# A minibinder against an actinomycete STAS domain

The starting design was a helical minibinder of 89 residues that lay across loops and helices of its target, a STAS domain-containing protein from Actinomycetes. All structures and effects on binding described here were computed, and none was measured.

Target sequence: MHFTMRIDGTAARVTVHGDIDYTTLPTLRAAAAGLPPQVTELVWDLHDARFMDVAGLHLLFEQPSQGGSPRKTTVTNLAPQPLRLLVLATEVNPALELADLLPDTPPAASLDD

Starting design: SNSEKELDKKVELVYKILSKKSIEEVHELIKKIKNDEEFANSVKGNIFLIIIDLYIEYKNGIISLEQFKKLVRKLLKFLTEEDIEKFLN

Structure prediction before any mutation:
Amino acid sequence: MHFTMRIDGTAARVTVHGDIDYTTLPTLRAAAAGLPPQVTELVWDLHDARFMDVAGLHLLFEQPSQGGSPRKTTVTNLAPQPLRLLVLATEVNPALELADLLPDTPPAASLDD
Amino acid sequence: SNSEKELDKKVELVYKILSKKSIEEVHELIKKIKNDEEFANSVKGNIFLIIIDLYIEYKNGIISLEQFKKLVRKLLKFLTEEDIEKFLN
């Protein structure tokens, strides 16, 4: 497993290449913790993460608010297995809100309030 | 009720089977799911992933046995006793 990182202003994108499990979690957690303080948005790009275990859930739902503004975390490009795992976790634990991790799916339609 | 008794029975079945395995054998169950793409993508395959990871957290002292059983119980409404025996044995 390795990752690539791109920071553009207040937004960071971390792309994960390989499996997300308890052996890779410390590396990915350190990457998120090392983001500059002006970063208020984090995107996990998982298009190259074909497998994820429960360690991946902890990573995605973690919010390291250490003073200042909270960071908004989203996930994109979920493969079939990571998506299934996330759906099941939110069905069992209603305190976990899957919509909080996903980008706004209907951006134009949601403006029709 | 009968559905609550069935869930409790399934919790004890899961614990009974997993507690007889070494930690290495428990990790091999994750590889078994990972290596079967169709099962890894299925609802049942991912329920088993969650159950196995919860058991590893219990064995590592991260959660208690009571917490393990409580969380697993919520997942077992999606599995039959046959599902549990066929995969975990």

Helix 4 of the binder formed the middle of the interface. Its Leu49 rested on target Phe51, Ile50 on target Val54 and Leu85, and Val43 on target Arg84 and Leu88, while its Asn46 and Asp53 formed hydrogen bonds. Nearby, binder Asn41 hydrogen-bonded to target Gln81 and Arg84. On one flank, helix 2 brought Ile30 and Lys34 against target Phe51, with the lysine also forming a salt bridge to target Asp19. On the other, helix 5 set Lys74 and Leu75 against target Val92.

Each candidate carried one or more changes to the binder and was compared with the best design so far, from which it was made.

## The central helix and its flanks

The first candidate, Leu49Lys/Phe78Ser, was predicted to diminish binding sharply. Leu49 had lain against target Phe51 and Phe78 had grazed target Val92, but the altered binder could not be placed reliably. A charge beside the aromatic ring was a plausible cause, although the two changes were not separated.

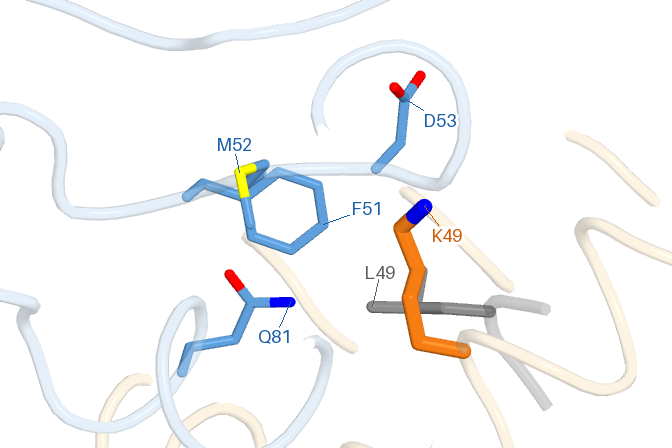
Leu49Lys near target Phe51 and Met52, with the old side chain in gray, the new one in orange and target residues in blue. In every panel, a dashed line is a polar contact in that particular model; the text goes by what most predictions agree on, which may be fewer bonds.

With Asn46Tyr/Ile47Phe, the modelled interface deteriorated severely. Asn46 had hydrogen-bonded to target Gln81 and fitted against target Arg84 and Leu85, while Ile47 only brushed target Leu88. No dependable binding mode remained, perhaps because two adjacent aromatic rings needed more room than this surface offered.

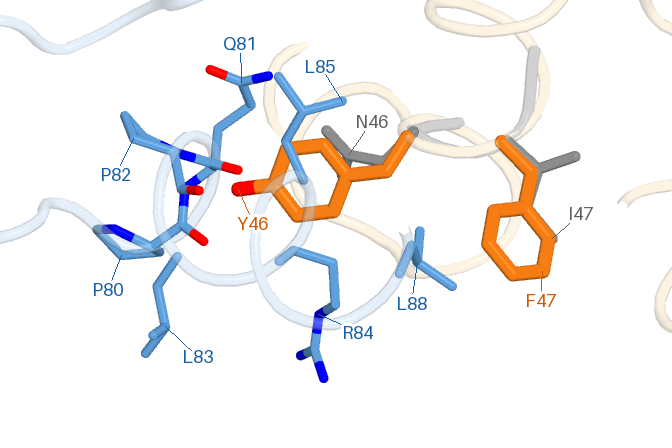
Asn46Tyr/Ile47Phe, overlaid on the earlier pose, near target Gln81, Arg84, Leu85 and Leu88.

Asp53Ile/Glu57Asp/Leu75Phe was expected to be a much weaker binder, and its position on the target was uncertain. Binder Asp53 had sat close to the like charge of target Asp53, but it had also hydrogen-bonded to the backbone of target Val54. Isoleucine would remove that bond along with the repulsion. Shortening Glu57 near target His58, or enlarging Leu75 against target Val92, may also have contributed.

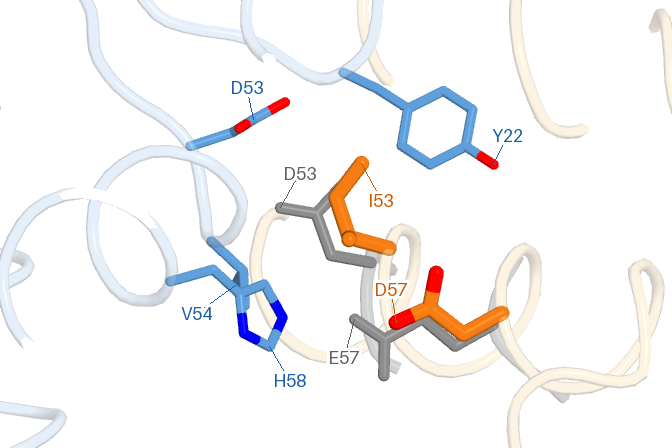
Asp53Ile and Glu57Asp beside target Tyr22, Asp53, Val54 and His58.

The single change Lys74Ile was predicted to destabilize the complex greatly. The lysine had leaned on target Val92, and although isoleucine might seem a natural partner for valine, no convincing complex emerged. The position may have needed a flexible or charged side chain.

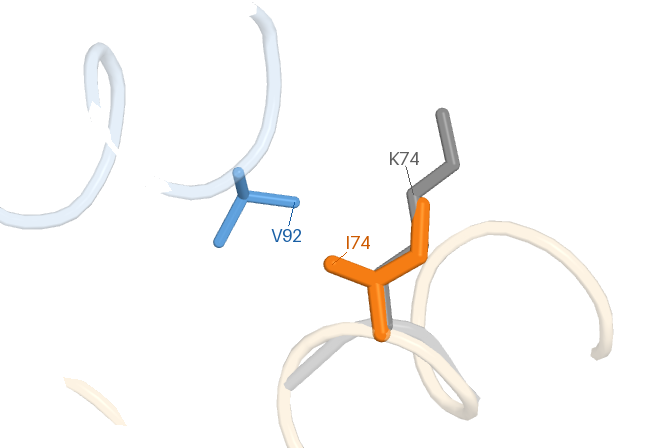
Lys74Ile beside target Val92, superposed on the earlier pose.

His27Tyr/Leu49Asn was predicted to be highly damaging. His27 had scarcely reached target Tyr22, whereas Leu49 had supplied a nonpolar contact with target Phe51. The candidate had no well-defined placement, and this comparison alone could not show which change was responsible.

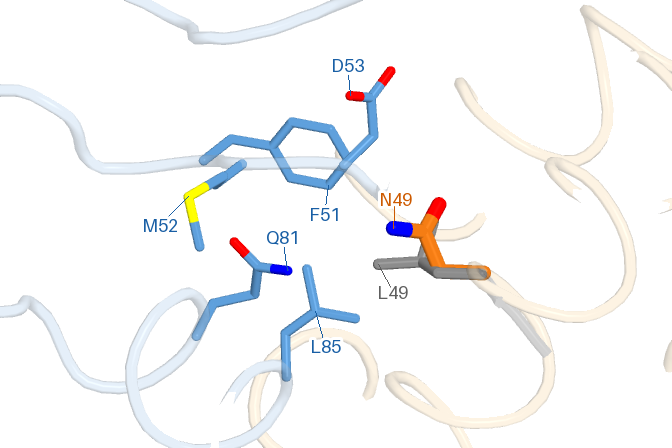
Leu49Asn, overlaid on the earlier pose, near target Phe51 and Leu85.

Lys34Val/Asn46Trp was predicted to diminish binding steeply, leaving the binder's orientation unresolved. Valine could not reproduce the salt bridge from Lys34 to target Asp19, and tryptophan was far larger than the asparagine that had fitted beside target Gln81. Either could have accounted for the loss.

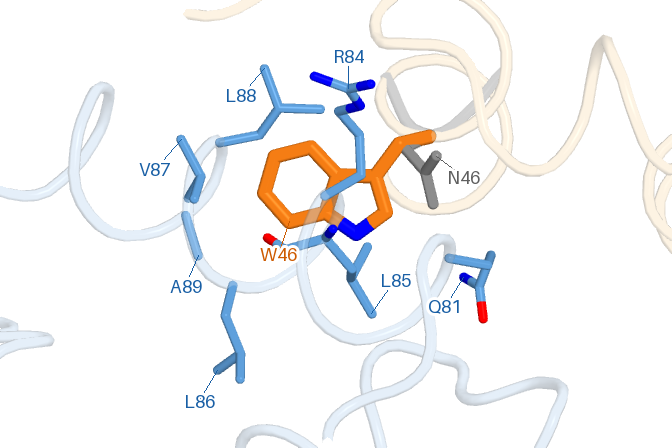
Asn46Trp, superposed on the earlier pose, among target Gln81, Arg84, Leu85 and Leu88.

For Lys74Ile/Ile84Val, the expectation was a far weaker binder, again without a trustworthy placement. Binder Ile84, in helix 6, had made no lasting contact with the target, and trimming it did not compensate for replacing the lysine beside target Val92.

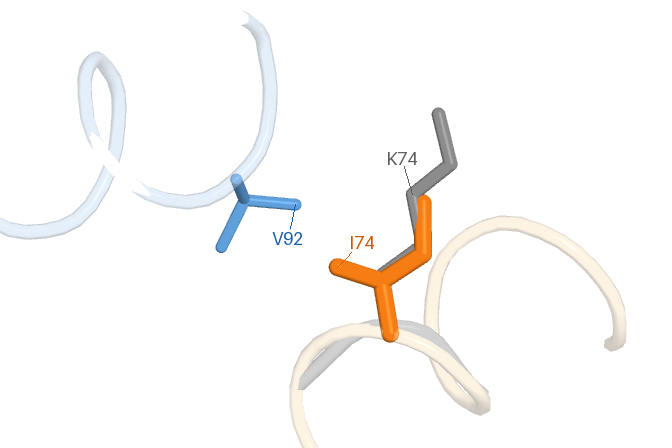
Lys74Ile and target Val92, with the candidate laid over the earlier pose.

Asn46Arg alone was predicted to destabilize the complex severely. It exchanged the compact hydrogen-bonding partner of target Gln81 for a long, positive side chain next to target Arg84. Crowding or repulsion seemed likely, although the model was too uncertain to show either. The starting design therefore remained the best design so far.

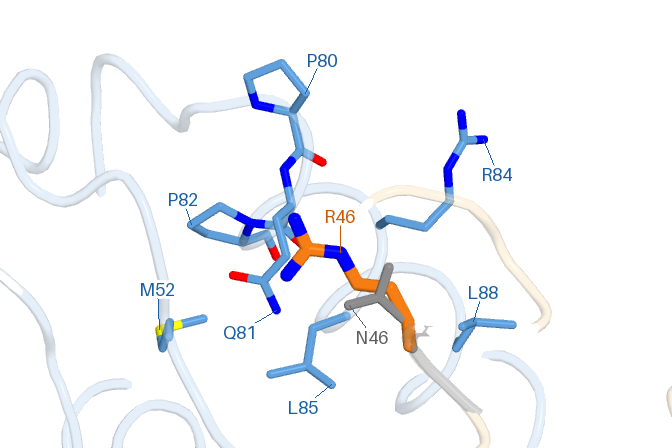
Asn46Arg, overlaid on the earlier pose, near target Gln81, Arg84 and Leu85.

## The edge at target Tyr22

His27Tyr on its own was predicted to boost binding. Where histidine had only skimmed target Tyr22, the larger tyrosine ring settled against it, and elsewhere binder Glu37 gained a salt bridge to target Arg50. Fuller aromatic contact was a likely source of the benefit. The result also pointed to Leu49Asn as the harmful member of the earlier pair. His27Tyr was carried forward.

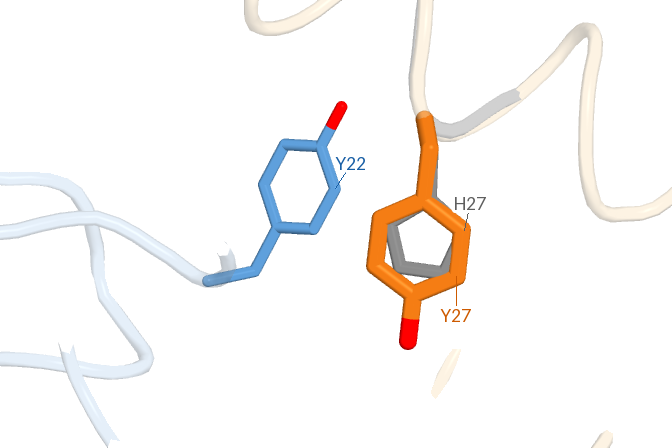
His27Tyr beside target Tyr22, with the old binder superposed on the new pose.

## Helix 4 between target Phe51 and Arg84

Leu49Ile, made in the Tyr27 design, was predicted to be very damaging. Leucine had contacted target Phe51 and Leu85, and isoleucine kept both partners while adding target Asp53. The contacts did not explain so large a loss. Branching closer to the backbone may have fitted poorly, which would mean that shape mattered here as well as hydrophobicity.

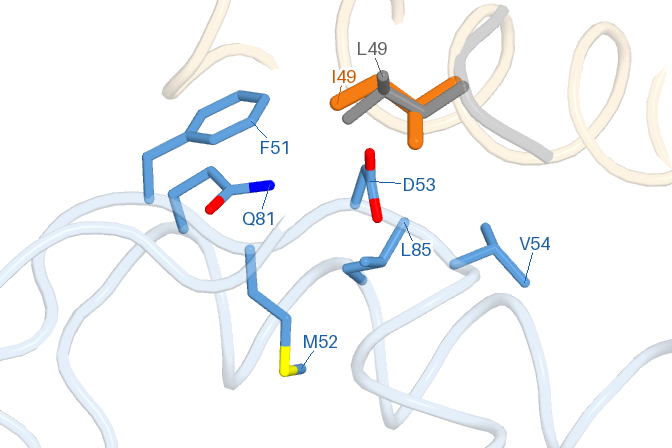
Leu49Ile among target Phe51, Asp53 and Leu85.

Val43Ile/Tyr55Phe was predicted to be tolerated, with essentially no effect on binding. Isoleucine lay against target Arg84 as valine had, and neither aromatic residue at binder position 55 engaged the target consistently. The changes were not kept.

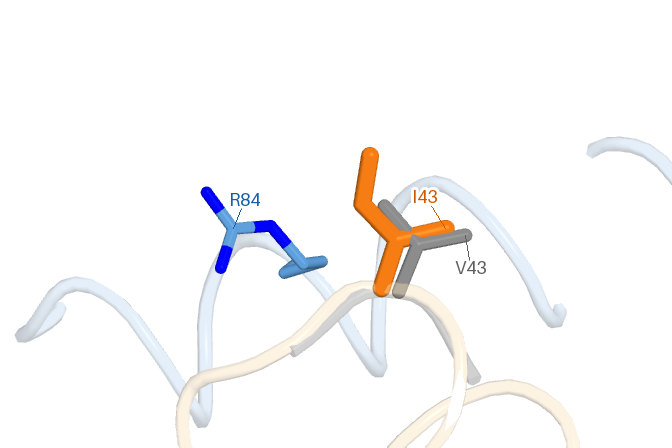
Val43Ile next to target Arg84.

With Ser42Asn/Asn46Leu/Glu57Asp, the modelled interface deteriorated greatly. Leu46 still touched target Gln81, Arg84 and Leu85 but could not form the asparagine's hydrogen bond. Glu57 had hydrogen-bonded to target His58 in the best design so far, and the shorter aspartate hardly reached it. Binder positions 42 and 43 also lost touch with target Arg84, although Asn41 gained contact with target Gln81. The lost hydrogen bonds may have mattered, but no single change could be blamed.

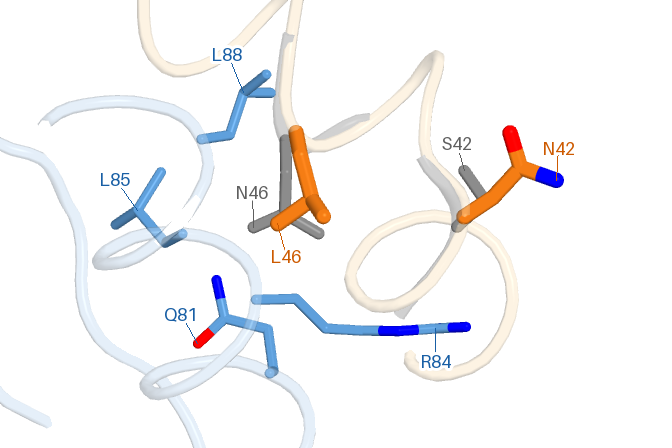
Asn46Leu and Ser42Asn near target Gln81, Arg84, Leu85 and Leu88.

Lys31Arg/Leu49Asn was expected to be a much weaker binder and could not be positioned with any certainty. Since Lys31 had no regular partner on the target, the likelier cause was the removal of leucine from target Phe51 and Leu85.

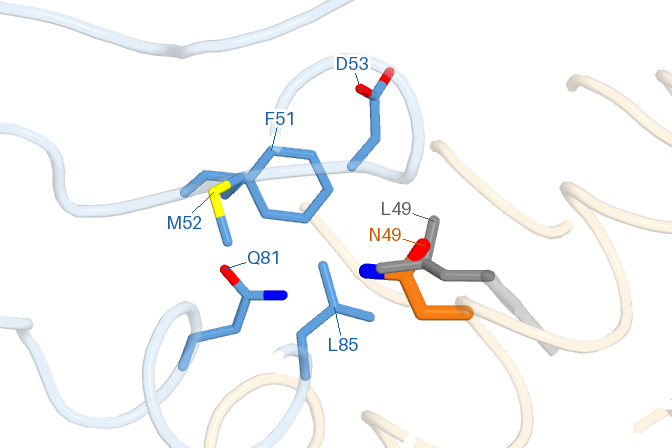
Leu49Asn beside target Phe51, Met52 and Leu85.

Ile47Ala/Leu49Asn was predicted to diminish binding substantially. Alanine, like isoleucine, only grazed target Leu88. Asn49 hydrogen-bonded to the backbone of target Met52 and Val54 and touched target Asp53 and Leu85, but it left target Phe51. Binder Ile33, Asn41 and Phe78 gained contacts elsewhere. These additions apparently did not replace the leucine, perhaps because burying an amide costs it favorable interactions with water.

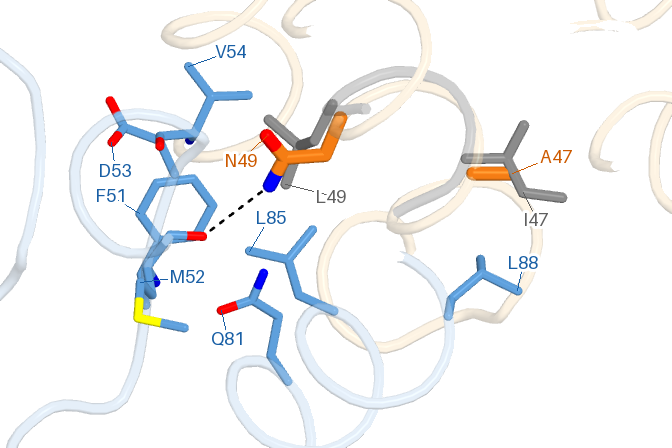
Leu49Asn and Ile47Ala with target Phe51, Met52, Val54, Leu85 and Leu88.

## The target surface from Gln81 to Val92

With Asn46Leu/Leu71Lys, the modelled interface improved. Leu46 gave up the hydrogen bond to target Gln81 but stayed against target Arg84 and Leu85, while binder Asn41 gained packing and a hydrogen bond to the backbone of that glutamine. Leu71 had brushed target Val92, whereas Lys71 had no persistent partner. Binder Val43 lost contact with target Arg84, and the hydrogen bonds from binder Asp53 to target His58 and from binder Lys74 to the backbone of target Val92 disappeared.

These contacts did not readily explain the gain. Leucine may have suited the nonpolar surface of target Leu85, but it had also appeared in a much poorer candidate, so the accompanying changes evidently mattered. Both changes were carried forward with Tyr27.

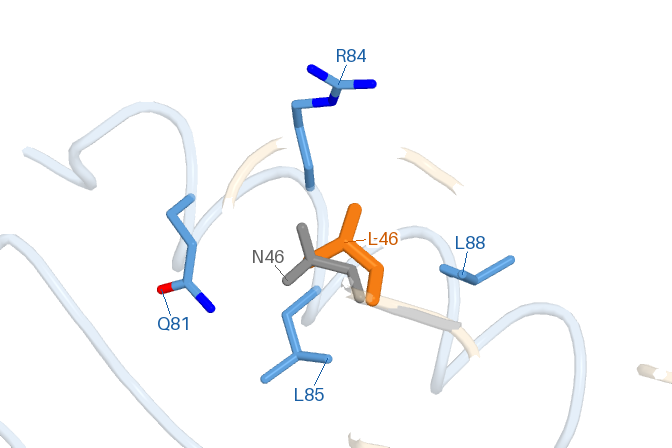
Asn46Leu among target Gln81, Arg84, Leu85 and Leu88.

Ile47Phe/Asp53Pro was predicted to destabilize the complex profoundly, and no reliable arrangement was found. Binder Asp53 had rested on target Val54, and proline, which lacks a backbone amide hydrogen, could have distorted helix 4 there. Phenylalanine may also have crowded target Leu88, which Ile47 had touched only lightly.

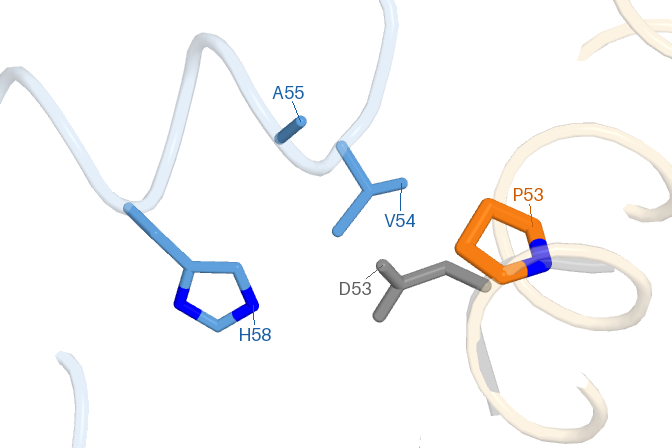
Asp53Pro, overlaid on the earlier pose, beside target Val54, Ala55 and His58.

Val43Ile/Ile47Ala/Phe78Tyr was predicted to be highly advantageous. Neither Val43 nor Phe78 had held a steady contact in the best design so far, but Ile43 and Tyr78 both met target Leu88. The tyrosine also lay against target Glu91 and hydrogen-bonded to it. Ala47 remained in marginal contact with target Leu88, while binder Leu75, Lys71 and Ile30 gained contacts with target Leu88, Val92 and Tyr22, respectively.

The new hydroxyl may have anchored helix 5, and the small alanine may have let its neighbors close around target Leu88. Neither was tested alone, so the credit belonged to the three changes together, and all were kept.

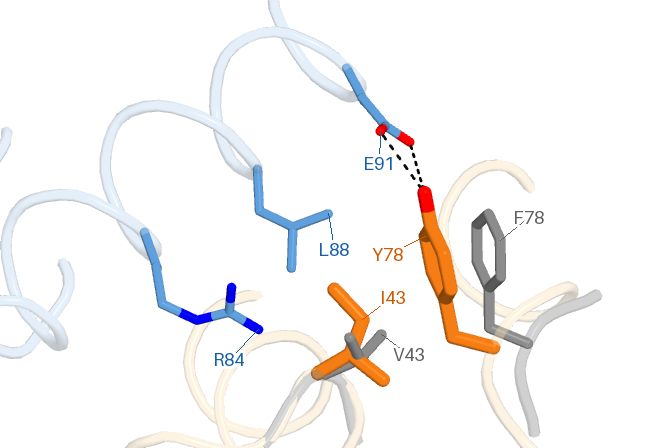
Phe78Tyr and Val43Ile with target Arg84, Leu88 and Glu91.

## The interface as a whole

The best design overall carried His27Tyr/Val43Ile/Asn46Leu/Ile47Ala/Leu71Lys/Phe78Tyr. It was expected to be a far stronger binder than the starting design, and its interface was modelled with confidence.

Final design: SNSEKELDKKVELVYKILSKKSIEEVYELIKKIKNDEEFANSIKGLAFLIIIDLYIEYKNGIISLEQFKKKVRKLLKYLTEEDIEKFLN

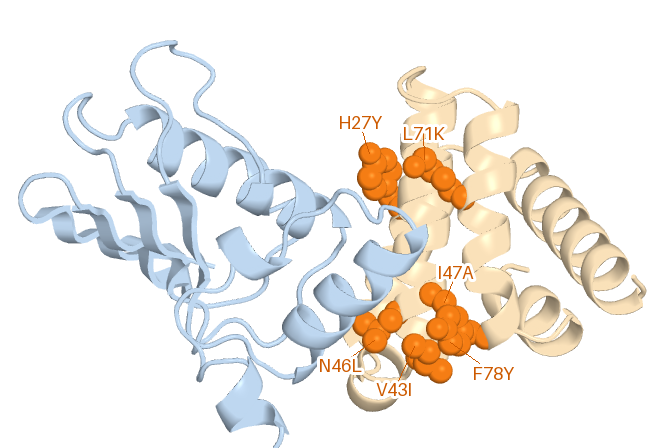
The final complex, with the target in pale blue, the binder in pale orange and the side chains that differ from the start as orange spheres.

The predictions favored a nonpolar center on helix 4, with binder Leu46, Leu49 and Ile50 gathered around target Leu85. Leucine at position 49, which also covered target Phe51, was the clearest preference, since even isoleucine served poorly. Binder Ile43, Leu75 and Tyr78 extended this surface over target Leu88, alongside a small residue at position 47.

At the edges, the favored design used aromatic and charged side chains. Binder Tyr27 met target Tyr22, and binder Tyr78 hydrogen-bonded to target Glu91. Salt bridges joined binder Lys34 to target Asp19 and Asp21, Glu37 to target Arg50, and Lys77 to target Glu91.

The predictions argued most directly against replacing binder Leu49, and against arginine at position 46 or isoleucine at 74. Aromatic residues at 46 or 47, isoleucine or proline at 53, aspartate at 57 and valine at 34 also appeared best avoided, although each was seen only together with other changes.